# Fitting a nanobody to an acidic, partly hydrophobic face of acylphosphatase

How does a binder cover greasy side chains when carboxylates lie right among them? Hydrophobic groups favor burial, whereas charged groups resist losing their water unless they receive a polar partner in exchange. This site on the enzyme acylphosphatase posed both problems at once.

Target sequence: MPQRIHVMVEGKVQGVFFRDTTRRKALELGICGWVRNVPTGEVEAYLEGSESAIDAMLAWLWEGPPHASVEDVRVISKEQGESEYASFDVVY

Starting nanobody: QVQLVESGGGSVQAGGSLRLSCAASGRTDSIQNMAWFRQAPGKERENVAVITLLLGSTYYAESVKGRFTISRDNAKNTVYLQMNSLKPEDTAVYYCAAAKSYSTGLISESRVDYWGQGTQVTVSS

Co-folded model of the target and the binder:
């Protein structure tokens, strides 16, 4: 069952290569969607993939890259459905 | 600010079954994983089962695979451990546990944010 998950990552998460490493991990897992920095300091991501890929991605987001300090990964929405994106990109 | 209450423990003959329940209350929206741990006399506490609350993925220790099943009731914030084909070495205090961070696989004690009081399971030969 394809999943579409929209999340907000909170903590010390900007300025630590979070977006670039998120993109690399998403591509490794076959996840499509996007990631961006939010002006208030969060990282926002939209993730499309299988249940197992999404599980792995969520676990990775809670850990974050070196020097990040993830305090929360808040689920904004969760839906099942066909992928809306063909790749995973950093957006601005 | 999350409370976990176990129930369903007791005594059973080898080969029998028990079902443990863990009811979560309070700020349960912050919990990402729930798990069962057990501690036998003279042994370290070990994680035997984990369920992810967002997607319902499950993970088990090798010693219980195929015999134990972790599940949840979405309507009641309750997690269960169905224990089948019980052996005397399954005798332990069983603890419900919850974590605020998300992970796959078994989790270490250091990642547990909330513990239940424990419930005794005794399997006699």
């Amino acid at each position: 069952m394809p999943q579409r998950i929209h999340v907000m990552v909170e903590g010390k998460v900007q300025g630590v290569f979070f977006r670039d490493t998120t993109r690399r991990k998403a591509l490794e897992l076959g996840i499509c969607g996007w990631v961006r920095n939010v002006p208030t300091g969060e990282v926002e991501a939209y993730l499309e993939g299988s249940e197992s890929a999404i599980d792995a991605m969520l676990a990775w987001l809670w850990e974050g890259p070196p020097h990040a300090s993830v305090e929360d990964v808040r689920v904004i929405s969760k839906e099942q459905g066909e992928s809306e994106y063909a790749s995973f990109d950093v957006v601005y | 600010q999350v409370q976990l209450v176990e129930s369903g423990g007791g005594s059973v003959q080898a080969g029998g079954s028990l079902r443990l329940s863990c009811a979560a209350s309070g700020r349960t929206d912050s919990i990402q994983n729930m798990a069962w741990f057990r501690q036998a006399p003279g042994k370290e506490r070990e994680n035997v089962a984990v369920i992810t609350l967002l997607l319902g993925s499950t993970y088990y220790a090798e010693s219980v695979k195929g015999r134990f099943t972790i599940s949840r009731d979405n309507a009641k914030n309750t997690v269960y451990l169905q224990m089948n084909s019980l052996k005397p070495e399954d005798t332990a205090v069983y603890y419900c546990a919850a974590a605020k961070s998300y992970s796959t696989g078994l989790i270490s004690e250091s990642r547990v944010d909330y513990w239940g009081q424990g419930t005794q399971v005794t399997v006699s030969s």

Residues are numbered sequentially along each chain, without an antibody numbering scheme. Every structure was predicted and every binding outcome inferred from those predictions, with nothing measured.

The target's helices presented I54, L58, A59 and W62 alongside the acidic E51, D55 and E63. Its strands added Q3, I5, E71, D72, V75 and K78. In the starting model, the binder's CDR2 lay against the patch around target I54 and K78, CDR3 covered the stretch from target D55 to W62, and CDR1 touched that tryptophan.

A script chose the replacements. Each variant was built on, and compared with, the best design so far, which we will call the parent.

## S101Q

Put simply, S101Q made the binder stick more tightly in the prediction. This CDR3 position rested against target W62 as either serine or glutamine, but elsewhere binder R111 gained a salt bridge to target E63. The longer side chain may have helped organize the loop beside that acid. This variant became the parent.

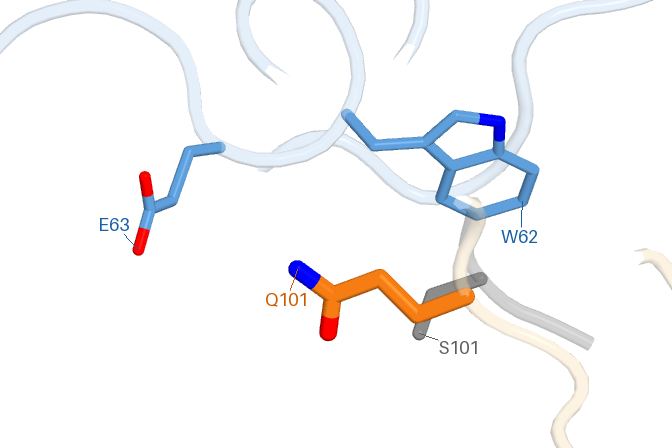
Binder S101Q near target W62 and E63, with the old side chain in gray, the new one in orange and target residues in blue. Each close-up shows one of several predicted models, with close polar atoms joined by dashes; the description keeps to bonds found in a majority of the models.

## T52N and L54M

For T52N with L54M, the predicted consequence was a large loss of binding. In the parent's CDR2, T52 had grazed target D55, while L54 had nestled against target V75 and K78. The variant could not be placed reliably on the target. A more flexible methionine might have fitted the strand less well, but either replacement could have been responsible, and both were dropped.

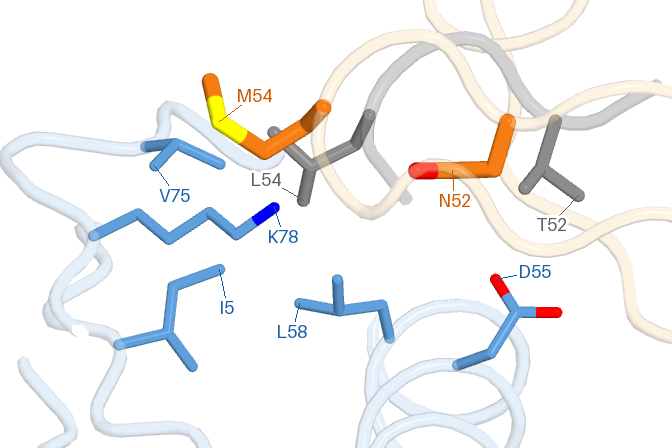
Binder L54M and T52N with target I5, D55, L58, V75 and K78.

## S57R and K100N

Consider S57R with K100N, which greatly worsened predicted binding. Binder S57 in CDR2 had hydrogen-bonded to target D55, and K100 in CDR3 had only brushed target W62. Arginine might seem a natural partner for aspartate, yet no dependable complex emerged. Perhaps it was too long for a space that suited serine, although the second replacement clouded that reading. The parent stayed.

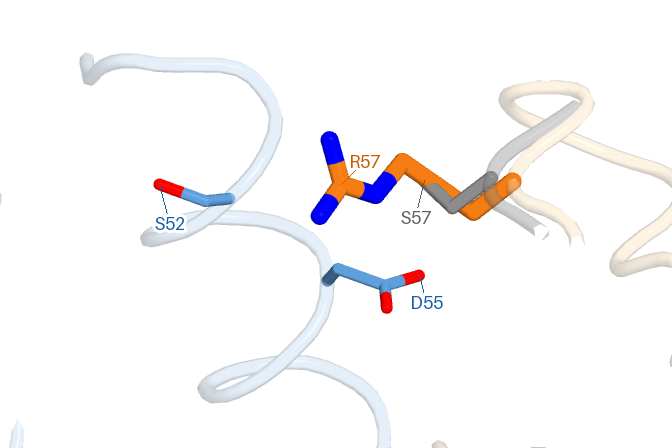
Binder S57R beside target S52 and D55.

## L55Y

The L55Y variant was predicted to bind about as tightly as the parent. In CDR2, leucine had lain against target Q3, E51, I54, D55 and K78. Tyrosine kept these neighbors except the aspartate, and the backbone of binder L54 gained a hydrogen bond to target K78. The patch apparently had room for a ring, but with no clear benefit, leucine was retained.

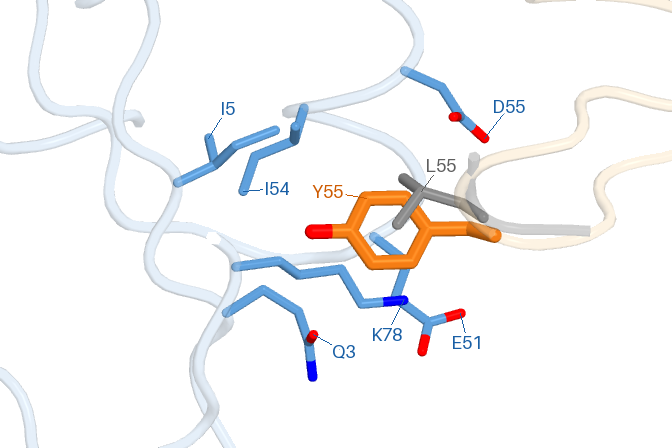
Binder L55Y among target Q3, I5, E51, I54, D55 and K78.

## Q101W

With Q101W, the binder was expected to engage the target less readily. Tryptophan still touched target W62, and binder Y59 acquired a hydrogen bond to target D55, but the salt bridge from binder R111 to target E63 disappeared. The bulky ring may have disturbed that polar edge of the interface. Glutamine stayed.

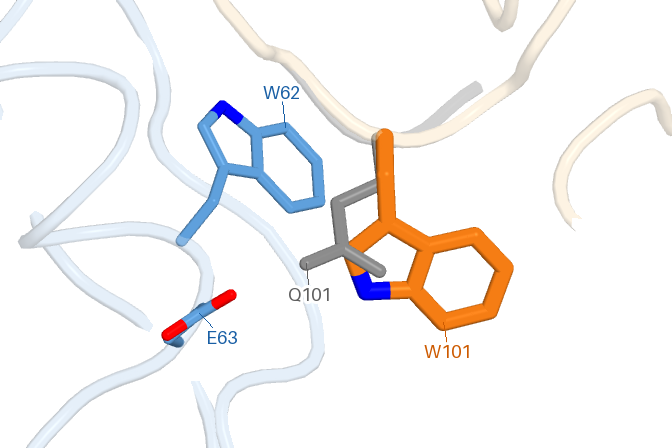
Binder Q101W near target W62 and E63.

## L55F and L106I

L55F with L106I appeared beneficial to predicted binding. Phenylalanine gave up leucine's contact with target D55 and reached target I5, while keeping target Q3, E51, I54 and K78. The backbone hydrogen bond from binder L54 to target K78 also appeared. Position 106 in CDR3 made no lasting contact before or after.

A nonpolar ring reaching an isoleucine that tyrosine had missed was a plausible explanation, though the pair was never separated. Both replacements were carried forward.

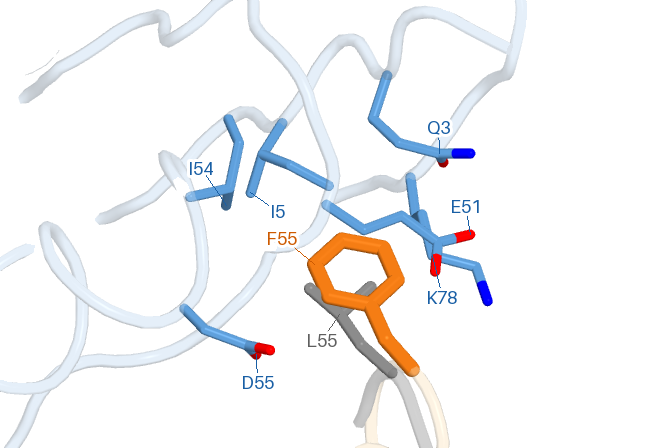
Binder L55F among target Q3, I5, E51, I54, D55 and K78.

## Q32F and F55H

Combining Q32F with F55H made the modelled binder hold on far less tightly, and its placement became uncertain. Binder Q32 in CDR1 had only skimmed target W62 and V73, whereas F55 had covered the patch around target I5 and I54. Histidine's smaller, more polar ring may have suited that patch poorly, or the new bulk in CDR1 may have interfered. Neither was kept.

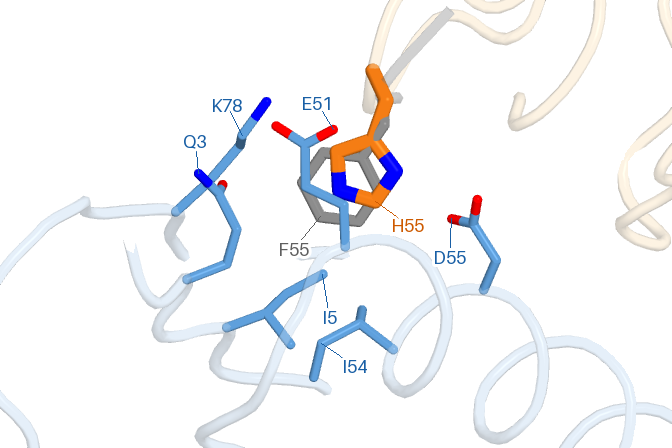
Binder F55H with target Q3, I5, E51, I54, D55 and K78.

## S57I

The computed result of S57I was a large loss in complex formation. Serine's hydrogen bond to target D55 gave way to isoleucine pressing against target E51 and D55. Binder Y59 formed a hydrogen bond to that aspartate, but this did not rescue the variant. Covering carboxylates with hydrocarbon probably cost hydration while offering little in return. Serine remained.

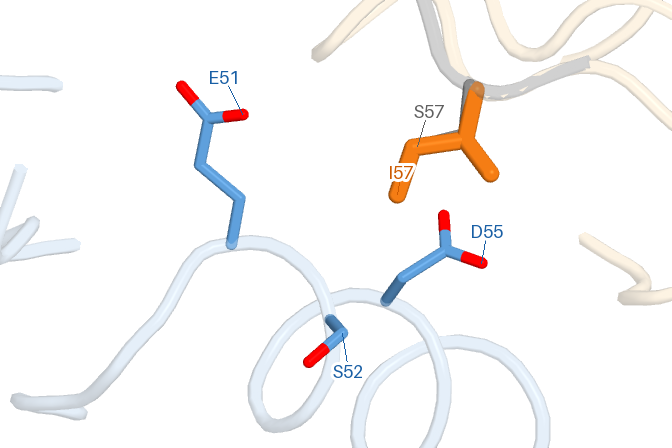
Binder S57I beside target E51, S52 and D55.

## Y102D

Now take Y102D, which sharply worsened predicted binding and left no trustworthy pose. This CDR3 tyrosine had done double duty, hydrogen-bonding to target D55 while lying against that residue and target L58, A59 and W62. Aspartate removed the broad ring and brought a negative charge toward an acidic helix, both likely penalties. The parent was unchanged.

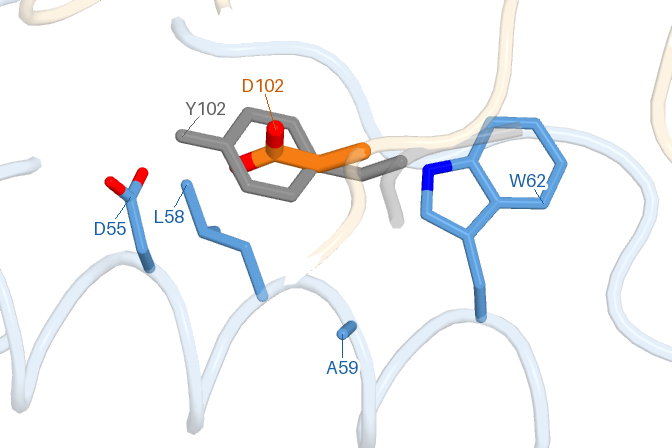
Binder Y102D with target D55, L58, A59 and W62.

## Q32N

On its own, Q32N gave a variant predicted to bind more tightly than the parent. Glutamine had lightly touched target W62 and V73, and the shorter asparagine brushed only W62. The backbone hydrogen bond from binder L54 to target K78 was lost as well, so the contacts did not explain the gain. This variant became the parent.

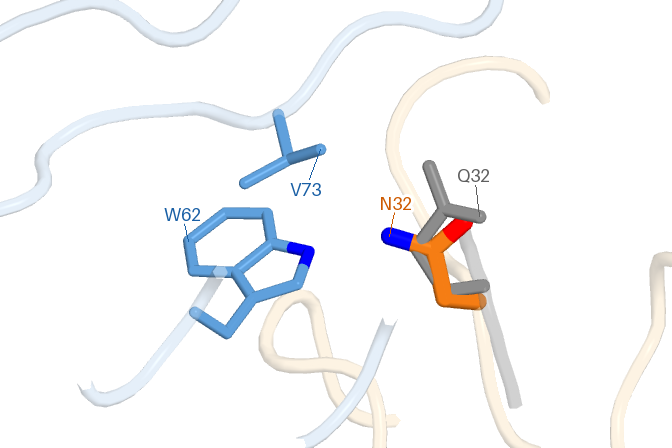
Binder Q32N near target W62 and V73.

## F55R and K100R

Carrying F55R and K100R, the binder was expected to engage the target far less readily. No convincing complex was obtained. The first replacement put a charge where phenylalanine had met target I5 and I54, while the second preserved the charge at a position that just reached target W62. The first was the more drastic chemically, but this variant alone could not assign blame. It was set aside.

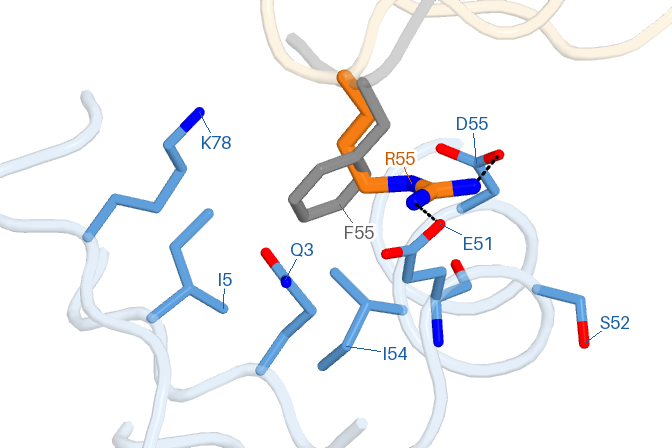
Binder F55R among target Q3, I5, E51, S52, I54, D55 and K78.

## Q101S

The reversion Q101S appeared detrimental to predicted binding. In this parent, binder Q101 both leaned on target W62 and hydrogen-bonded to target E63. Serine kept the tryptophan contact but lost the bond, presumably for lack of reach. Together with the earlier tryptophan variant, this suggested that the position needed both length and a suitable polar tip. Glutamine was retained.

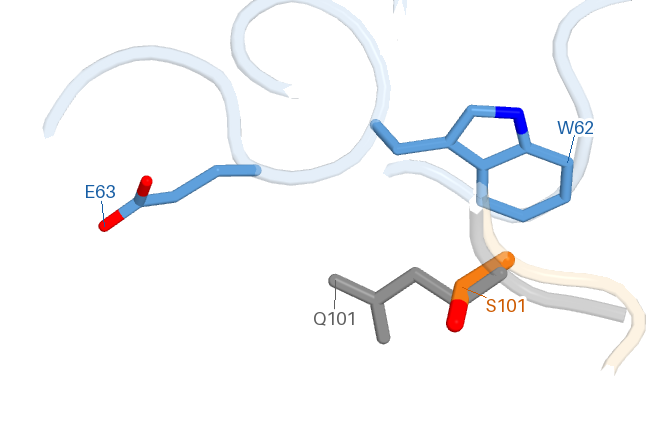
Binder Q101S near target W62 and E63.

## T104R and R111S

T104R with R111S made the binder stick much less tightly in the model. In CDR3, T104 had sat against target D55, and arginine there also touched target A56 but formed no salt bridge. Meanwhile, target E63 lost its salt bridge to binder R111 and its hydrogen bond to binder Q101.

The backbone bond from binder L54 to target K78 returned, to no avail. Abandoning the glutamate probably hurt, though crowding at binder position 104 may have contributed. Both replacements were discarded.

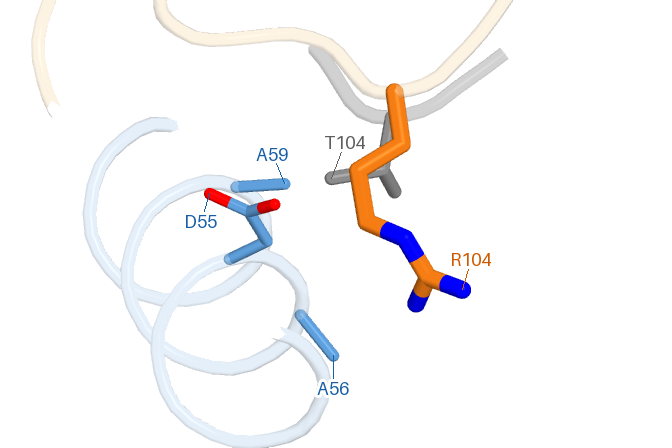
Binder T104R beside target D55, A56 and A59.

## F55I and R111E

For F55I with R111E, the prediction was a loss of binding. Isoleucine kept target Q3, E51 and I54 and picked up D55, but no longer reached target I5 or K78. The charge reversal at binder position 111 removed the salt bridge to target E63, and the hydrogen bond from binder Q101 went too.

Binder T52 gained a hydrogen bond to target D55, which evidently did not compensate. Either weakened region could have explained the decline, and the parent stayed.

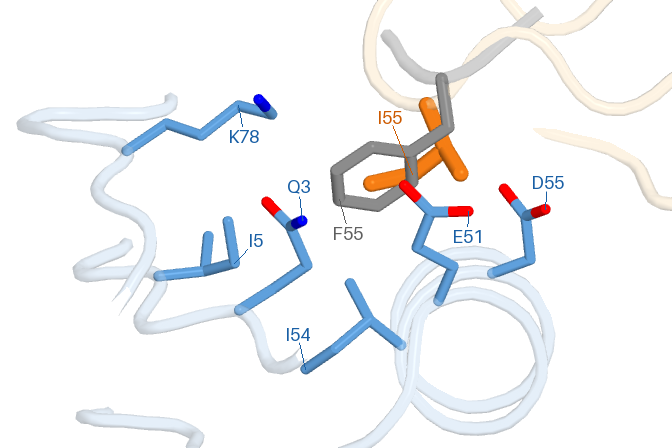
Binder F55I among target Q3, I5, E51, I54, D55 and K78.

## F55R

Consider F55R by itself, which severely worsened predicted binding and again gave no reliable placement. This replacement was therefore sufficient for a loss like that seen when it accompanied K100R. Although target E51 was nearby, the position apparently needed to cover nonpolar surface more than it needed an opposite charge. Phenylalanine was kept.

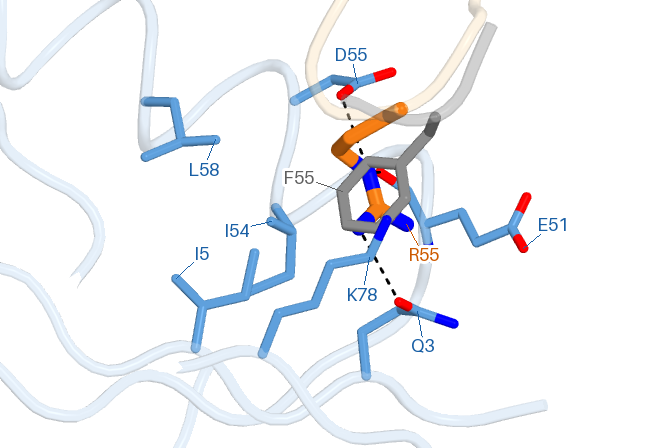
Binder F55R with target Q3, I5, E51, I54, D55, L58 and K78.

## K100R and S103F

The variant with K100R and S103F was predicted to bind more tightly than the parent. Where binder K100 had merely grazed target W62, arginine formed a salt bridge to target D72 and a hydrogen bond to the backbone of target E71. Its guanidinium group can donate hydrogen bonds in several directions, which suits such a strand.

In the same loop, S103 had brushed target A59, and phenylalanine made no persistent contact. The new bonds pointed toward arginine as the cause, but an indirect contribution from phenylalanine could not be excluded. Both were carried forward.

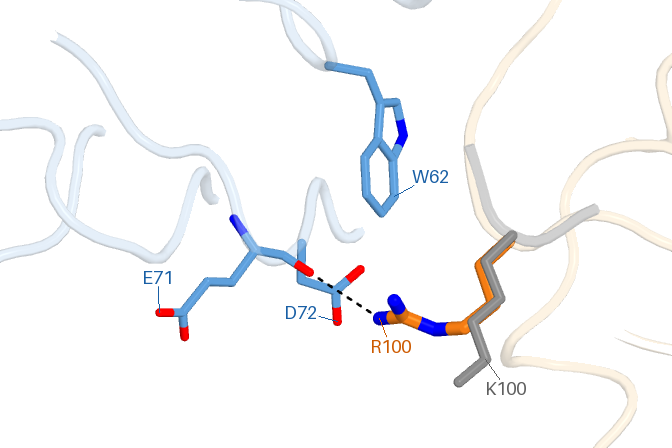
Binder K100R with target W62, E71 and D72.

## Q32N, L55F, K100R, S101Q, S103F and L106I together

That last variant was the best overall. It had a confidently modelled interface and was predicted to bind far better than the starting nanobody.

Final sequence: QVQLVESGGGSVQAGGSLRLSCAASGRTDSINNMAWFRQAPGKERENVAVITLLFGSTYYAESVKGRFTISRDNAKNTVYLQMNSLKPEDTAVYYCAAARQYFTGIISESRVDYWGQGTQVTVSS

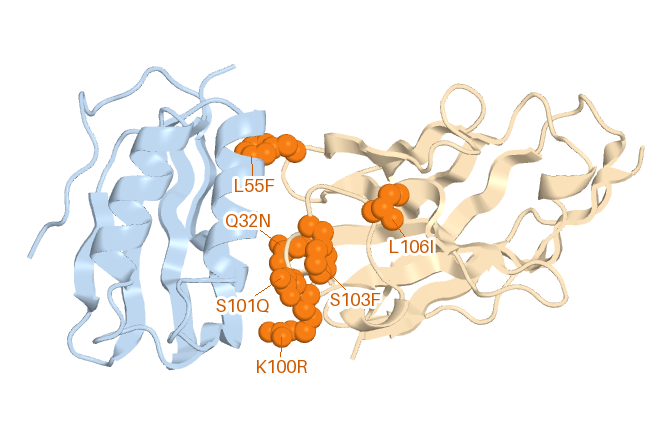
The whole final complex, with the target in pale blue, the binder in pale orange and side chains that differ from the start as orange spheres.

So what did this target want? In CDR2, the predictions favored hydrophobic cover, with binder L54 on target V75 and K78, and binder F55 reaching target I5 and I54. Around target D55, they favored the small hydroxyl of binder S57 and the ring and hydroxyl of binder Y102, with T104 alongside.

The target's other acids were best met by long hydrogen-bond donors from CDR3: Q101 and R111 for target E63, and R100 for target D72 and the backbone of E71. A short amide was preferred at binder position 32, for unclear reasons.

The predictions argued against arginine at binder position 55, hydrophobic bulk at 57, an acid at 102, serine or tryptophan at 101, and combinations that removed R111. They favored placing nonpolar groups on the nonpolar patch and offering the carboxylates polar partners of the right length.